Editing a minibinder against ISCU

The target was the eukaryotic iron-sulfur cluster assembly enzyme ISCU: MAALRVTGGRAAAALLRAGPMGLAGPTAGYHEKVVDHYENPRNVGSLDKSAKNVGTGLVGAPACGDVMKLQVEVDKNGKIIDARFKTFGCGSAIASSSLATEWIKGKTVDEALKIRNTDIAKELCLPPVKLHCSMLAEDAIKAALADYKLKQDPKKEEPEKKAAKA

The starting binder had 87 residues and three helices: SPDDEREKMELIMEMLRVMIAMIKRMIERMEESEMDEDFREAMLEMMRFFLRMVRDFLRDLENGGEFDEELFERFREIFRDLYPYFQ

Predicted starting complex, target first:
Amino acid sequence: MAALRVTGGRAAAALLRAGPMGLAGPTAGYHEKVVDHYENPRNVGSLDKSAKNVGTGLVGAPACGDVMKLQVEVDKNGKIIDARFKTFGCGSAIASSSLATEWIKGKTVDEALKIRNTDIAKELCLPPVKLHCSMLAEDAIKAALADYKLKQDPKKEEPEKKAAKA
Amino acid sequence: SPDDEREKMELIMEMLRVMIAMIKRMIERMEESEMDEDFREAMLEMMRFFLRMVRDFLRDLENGGEFDEELFERFREIFRDLYPYFQ
Repeated sequence: MAALRVTGGRAAAALLRAGPMGLAGPTAGYHEKVVDHYENPRNVGSLDKSAKNVGTGLVGAPACGDVMKLQVEVDKNGKIIDARFKTFGCGSAIASSSLATEWIKGKTVDEALKIRNTDIAKELCLPPVKLHCSMLAEDAIKAALADYKLKQDPKKEEPEKKAAKA
Repeated sequence: SPDDEREKMELIMEMLRVMIAMIKRMIERMEESEMDEDFREAMLEMMRFFLRMVRDFLRDLENGGEFDEELFERFREIFRDLYPYFQ
């Protein structure tokens, strides 16, 4: 993919300038736990979405520009033995999904469904304006587990096998 | 001063025009990329929605609408998150 160049002089420079506080960098102004998860994300990657024991949650918040994919692998006993994520977004969105995967590993499906955005927000010390990032992580967990549960129900075929073309 | 306000608003509108042009190019490049298909489509959906929001925001300003500084700064944040991804 070729590099994209910004043109327009003053306007381009102003677009790329750091926020009103003057702080630079994707982690500026965040709590150290957010910085840790951003710089050292846990469980980055993908699982085979076609596997019967894998649930995939793909959620987004268009208003904040976040896209989050969270996947779980569940064993025969209903325990989450692996969790992976890919997230595009601000530092708090990445940290929220990273923390979420860390917390749900080893839990049962029912235990993981009890995780709330407020738990994530408290752990990461998210400011009020960033609470939607923790809500997105909760939504991703729920979507992944719902997808997993649908695959376990008796049904004629798996809906995800018929993926639309890109 | 009234002249300073007008100059600031002109810069903001030009920033929005540059942002729109850049987002369109980002969408084109994302459409052609080979990657995780479901993640790529989700990114495209988000980027197309973002483009619509920025275009509507600029249109409202061109029609004499009130400047929502908080929303404008949110757009700048999203754009700055996107920009490095395409470098």

Binder helix 1 lay along the target's N-terminal stretch, including Leu4, Ala11 and Leu15. Helix 2 and the loop before it met target strands bearing Leu58, Val67, Lys69, Lys86 and Phe88, while helix 3 reached both regions. Every structure, gain, loss and tie described here was estimated by computation, not measured. Each mutant was made from, and compared with, the best design so far, called the baseline.

The first mutant carried Pro84Arg, at a helix 3 position without steady target contact. It was a better predicted binder and became the baseline. The arginine only grazed target Pro26 and Tyr38, so relieving the helix of a proline may have mattered more than new contacts.

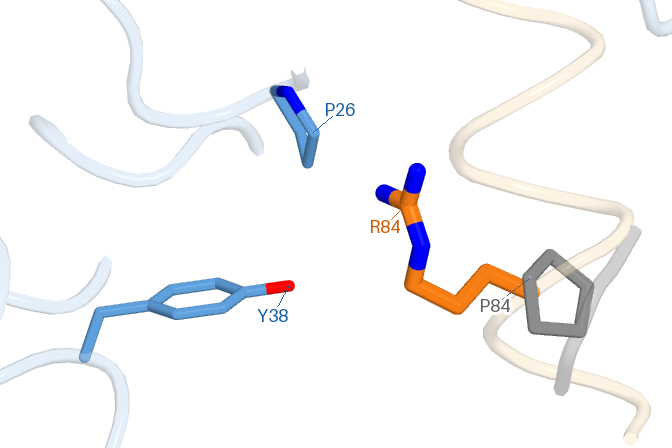
Pro84Arg is shown with the old side chain in gray, the new one in orange, and target Pro26 and Tyr38 in blue. Throughout, dashed lines are the polar contacts of just the one model drawn; some don't hold up in repeat predictions, and the text doesn't count them.

Next came Met15Lys with Arg74Asp. In helix 1, Met15 had rested against target Ala11, Ala14 and Leu15; in helix 3, Arg74 had touched target Cys64 and hydrogen-bonded to its backbone. The pair was predicted to diminish binding greatly. No reliable pose emerged, though placing a charge against a nonpolar patch is a plausible cause.

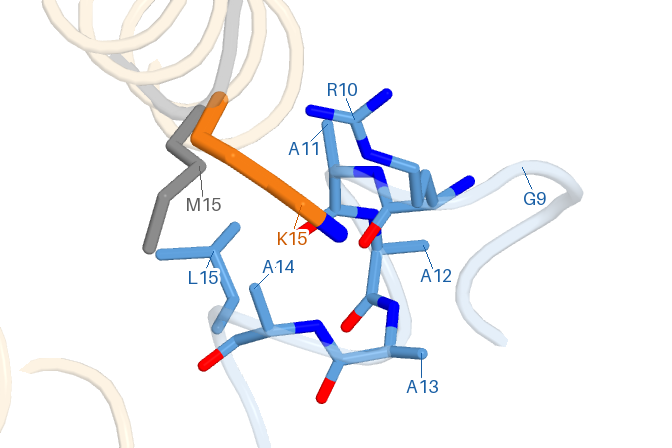
Met15Lys is overlaid on the earlier pose, near target Ala11, Ala14 and Leu15.

Phe49Tyr changed a helix 2 contact with target Pro62 and Ala63, and Asp81Leu a helix 3 contact with target Phe88. This mutant was a better predicted binder, and both edits were kept. The tyrosine held the same partners, while the leucine extended to target Gly89 and Cys90. Leucine probably suited the aromatic neighbor better than a carboxylate did, although neither edit was tested alone.

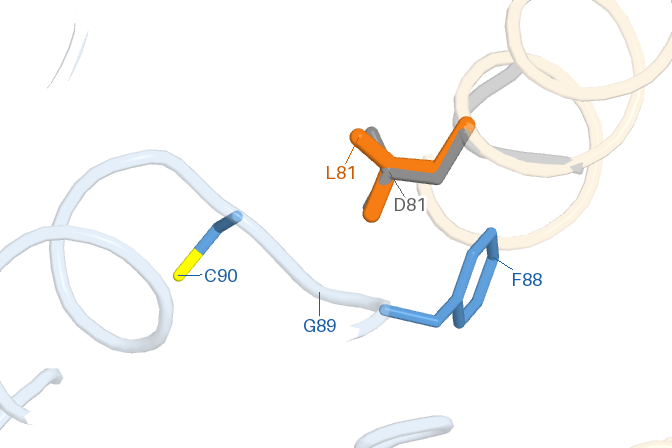
Asp81Leu is shown beside target Phe88, Gly89 and Cys90.

Asp38Val was paired with Arg80Trp. Asp38, in helix 2, had formed salt bridges with target Lys49 and Lys69; Arg80, in helix 3, had touched target Leu15, Leu16 and Ala18. The result was a far poorer predicted binder. Those bridges vanished, as did one from binder Asp36 to target Lys86, and the tryptophan touched only Leu16, without arginine's backbone hydrogen bond. Lost polar pairing likely contributed.

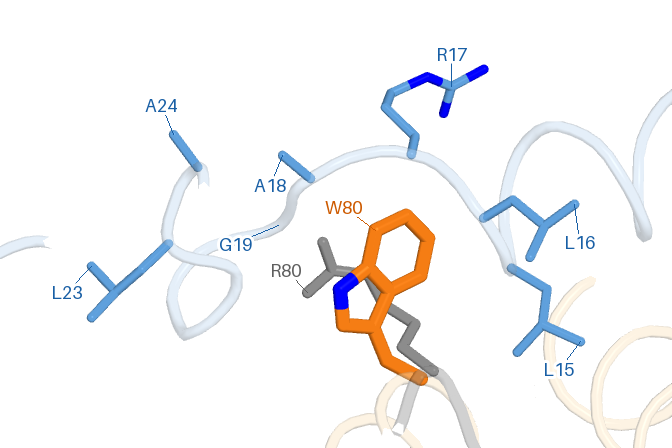
Arg80Trp is shown near target Leu15, Leu16, Arg17 and Ala18.

Leu11Val shortened a helix 1 residue lying against target Arg10 and Ala11, while Arg74Ile replaced one that now had no steady partner. Predicted binding was sharply diminished. Neither new residue held a target contact, suggesting that valine, which also favors helices less, lacked leucine's reach.

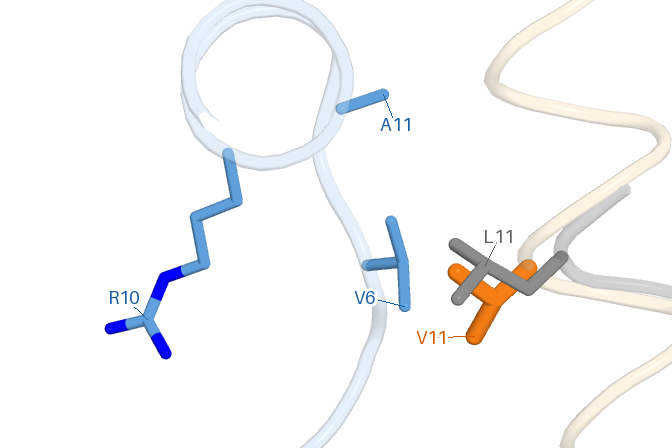
Leu11Val is shown with target Val6, Arg10 and Ala11.

Arg29Ile altered a helix 1 contact with target Met1. Predicted binding was essentially unchanged, and the baseline stayed. The isoleucine just brushed target Ala2, suggesting that this peripheral arginine contributed little.

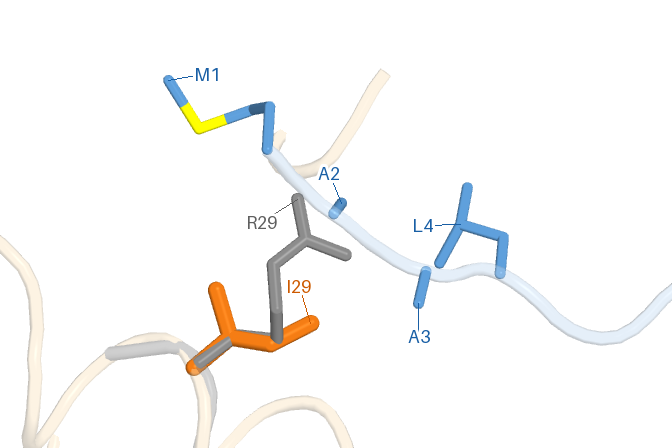
Arg29Ile is shown beside target Met1 through Leu4.

Met46Gln came with Glu73Pro. Met46, in helix 2, had nestled among target Pro62, Gly65, Val67 and Phe88, whereas Glu73, in helix 3, had no steady partner. The mutant was a poorer predicted binder. Glutamine lost Gly65 and Phe88, and proline gained no contact. Either polarity in a hydrophobic patch or proline's strain on a helix could be responsible.

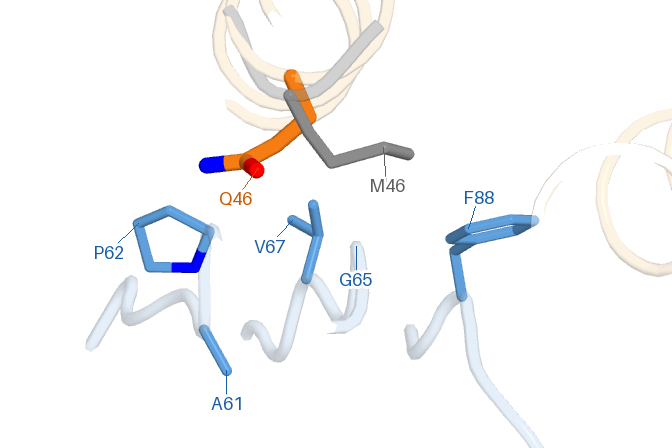
Met46Gln is shown among target Pro62, Gly65, Val67 and Phe88.

Arg29Val and Arg74Val replaced, respectively, the arginine against target Met1 and one without steady contact. Together they were predicted to diminish binding. Val29 touched target Met1 and Leu4, and Val74 remained unengaged. Binder Arg25 lost a hydrogen bond to the target backbone, but that also happened with the neutral Arg29Ile, so valine's low helix propensity may be the better explanation.

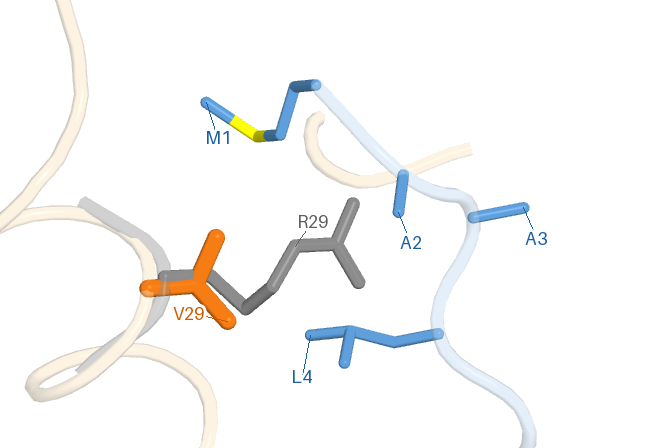
Arg29Val is shown beside target Met1 through Leu4.

Glu41Leu changed a helix 2 residue with no steady contact, and Glu77Arg reversed a helix 3 charge paired with target Lys130. The mutant was a comparable predicted binder and was not kept. Leu41 found no partner, and Arg77 sat near the like-charged lysine. That salt bridge was apparently dispensable, unless the leucine offset its loss.

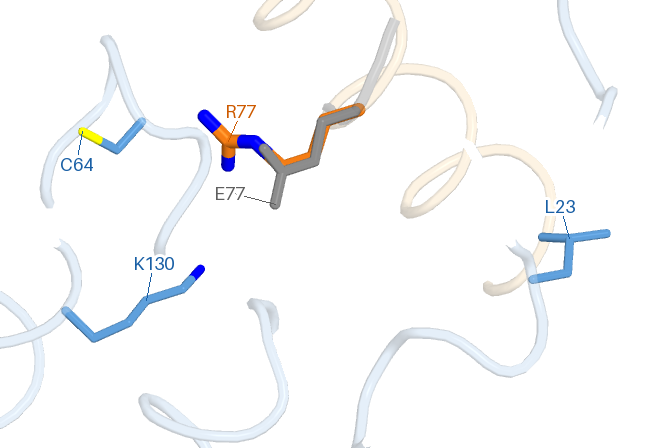
Glu77Arg is shown with target Leu23, Cys64 and Lys130.

Met35Glu, at a loop position without steady contact, accompanied Tyr85Arg, at a helix 3 position against target Phe88. They were predicted to boost binding and joined the baseline. Glu35 formed a salt bridge with target Lys86, while Arg85 still leaned on Phe88. Another acid facing the target's lysines plausibly helped, though either edit could have contributed.

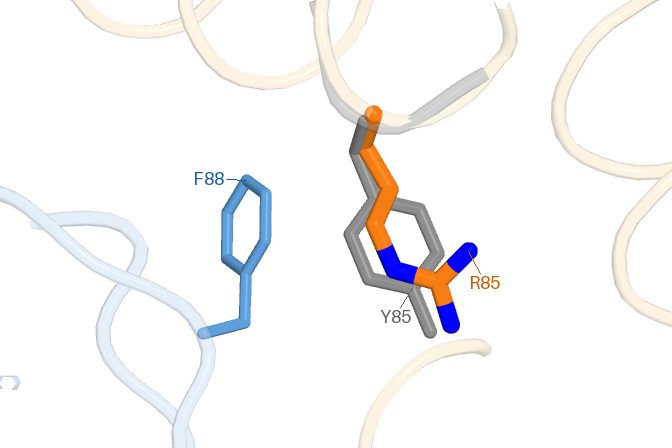
Tyr85Arg is shown beside target Phe88.

Met26Leu altered a helix 1 contact with target Leu4, and Leu82Gln a helix 3 contact with target Phe88. This was a much poorer predicted binder. Leu26 lost its partner, while Gln82 kept Phe88 and hydrogen-bonded to the target's Gly89 backbone. The pose shifted, and binder Asp36 lost its bonds to target Ser46 and Lys86, so the original hydrophobic residues may have helped seat the binder.

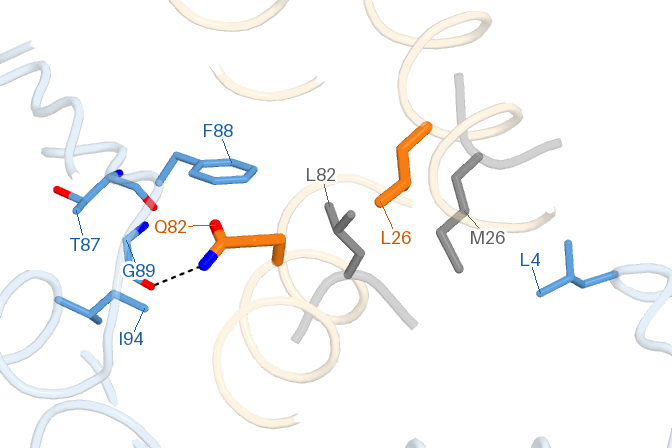
Leu82Gln and Met26Leu are shown with target Leu4, Phe88 and Gly89.

Ala42His enlarged a small helix 2 residue facing target Leu58. On its own, it was predicted to diminish binding greatly. Histidine still touched Leu58, but the bridge from binder Glu77 to target Lys130 disappeared. The ring was probably too bulky for this close approach.

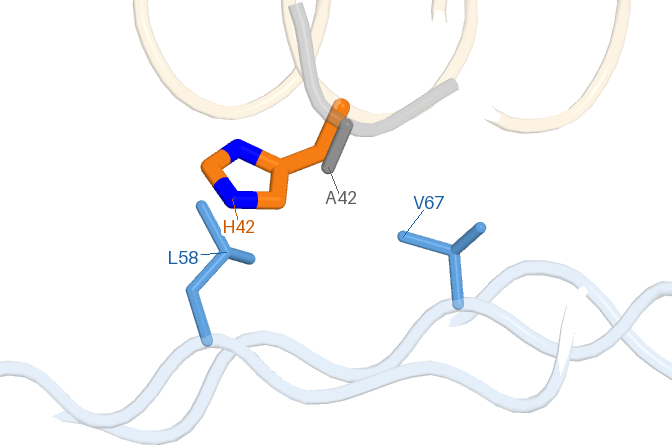
Ala42His is shown with target Leu58 and Val67.

Asp36Ile was combined with Glu73Val. The loop's Asp36 had hydrogen-bonded to target Ser46 and paired with target Lys69 and Lys86; Glu73 now touched target Met21. The mutant was a far poorer predicted binder. Isoleucine merely skimmed Ser46 and Lys69, and valine had no steady contact. Dismantling the loop's polar network was the likeliest cost.

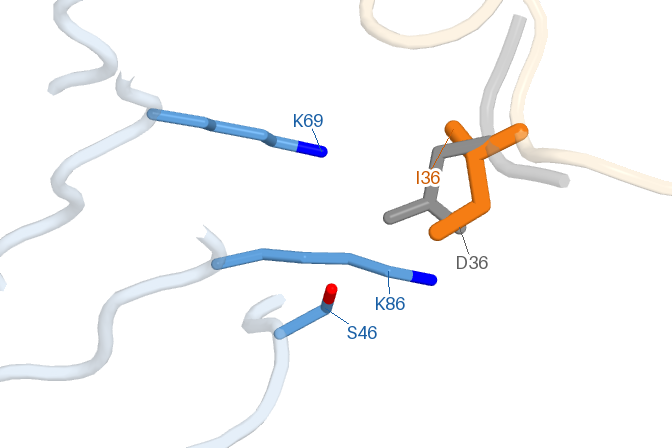
Asp36Ile is shown with target Ser46, Lys69 and Lys86.

Phe39Trp enlarged a helix 2 ring set against target Val67, Lys69, Lys86 and Thr87, while Arg85Met changed a neighbor of target Phe88. Predicted binding was diminished. Tryptophan kept the old partners and added Phe88, which methionine also touched. However, binder Asp36 lost its Lys86 bridge and binder Leu81 left target Cys90, hinting that the larger ring unsettled other contacts.

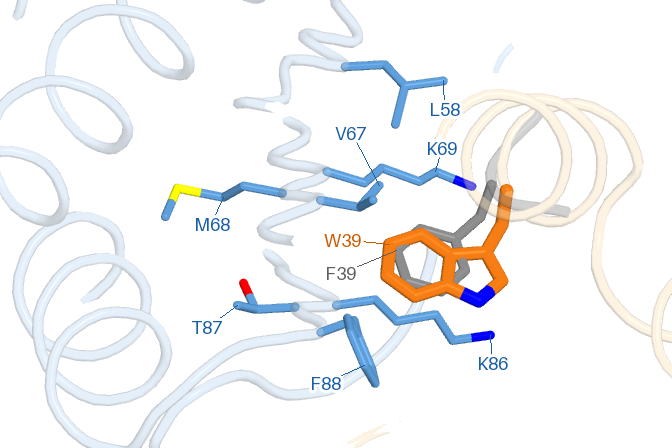
Phe39Trp is shown against target Val67, Lys69, Lys86 and Phe88.

Asp38Tyr and Ala42Thr replaced the acid paired with target Lys49 and Lys69 and the alanine against target Leu58. They gave a much poorer predicted binder. It could not be placed with confidence, but lost charge pairing and crowding would both fit the earlier mutants at these positions.

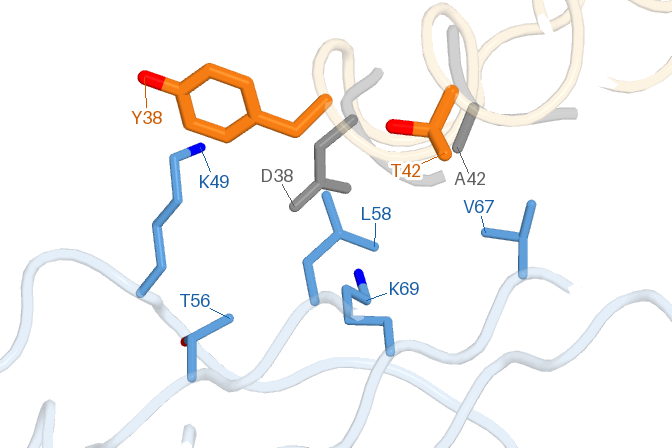
Asp38Tyr and Ala42Thr are shown with target Lys49, Leu58 and Lys69.

Met46Leu revisited the methionine among target Pro62, Gly65, Val67 and Phe88. It was predicted to diminish binding. Leucine retained all those neighbors and added target Asp66, so the contacts do not explain the result. Methionine's flexible, unbranched chain may simply have fitted better.

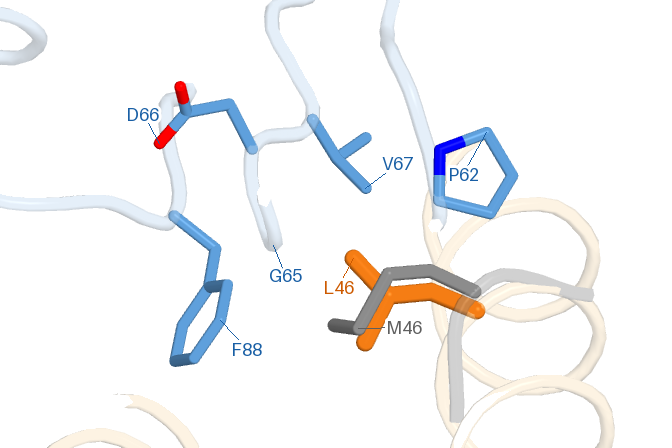
Met46Leu is shown among target Pro62, Gly65, Asp66, Val67 and Phe88.

Arg80Lys and Arg85His replaced helix 3 arginines resting on target Leu16 and Phe88, respectively. The mutant was a poorer predicted binder. Both contacts survived, and lysine added a hydrogen bond to the target's Arg17 backbone, leaving no evident reason for the decline.

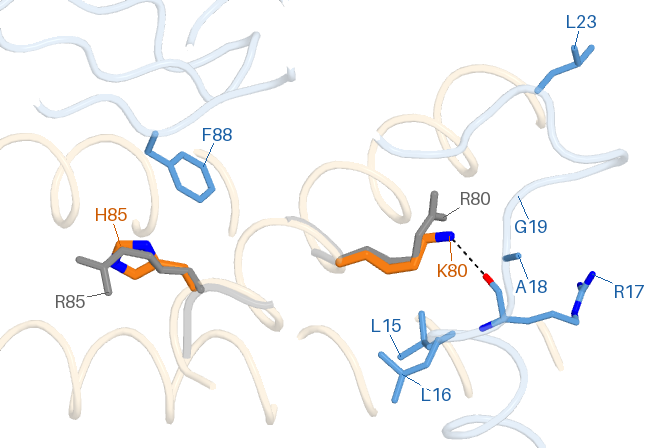
Arg80Lys and Arg85His are shown with target Leu16, Arg17 and Phe88.

The best design, a far better predicted binder than the start, carried Met35Glu, Phe49Tyr, Asp81Leu, Pro84Arg and Tyr85Arg: SPDDEREKMELIMEMLRVMIAMIKRMIERMEESEEDEDFREAMLEMMRYFLRMVRDFLRDLENGGEFDEELFERFREIFRLLYRRFQ

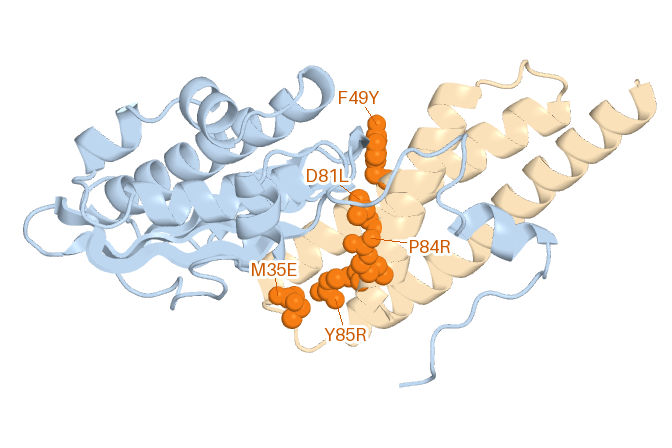
The whole final complex is shown with the target in pale blue, the binder in pale orange, and side chains that differ from the start as orange spheres.

Against this target, the predictions favor acids at binder positions 35, 36 and 38, facing target Lys49, Lys69 and Lys86. Beside them, they favor a closely fitted hydrophobic face: phenylalanine at 39, a small alanine at 42, a flexible methionine at 46, and leucines at 81 and 82 against target Phe88. Along the target's N-terminal stretch, they favor keeping binder Leu11, Met15 and Met26, and in helix 3, arginines at 80, 84 and 85. Single edits support the preferences at 42, 46 and 84, while the rest are inferred from pairs. The predictions argue against removing the clustered acids, adding bulk at 42, making the hydrophobic contacts polar, or introducing proline or valine into the helices.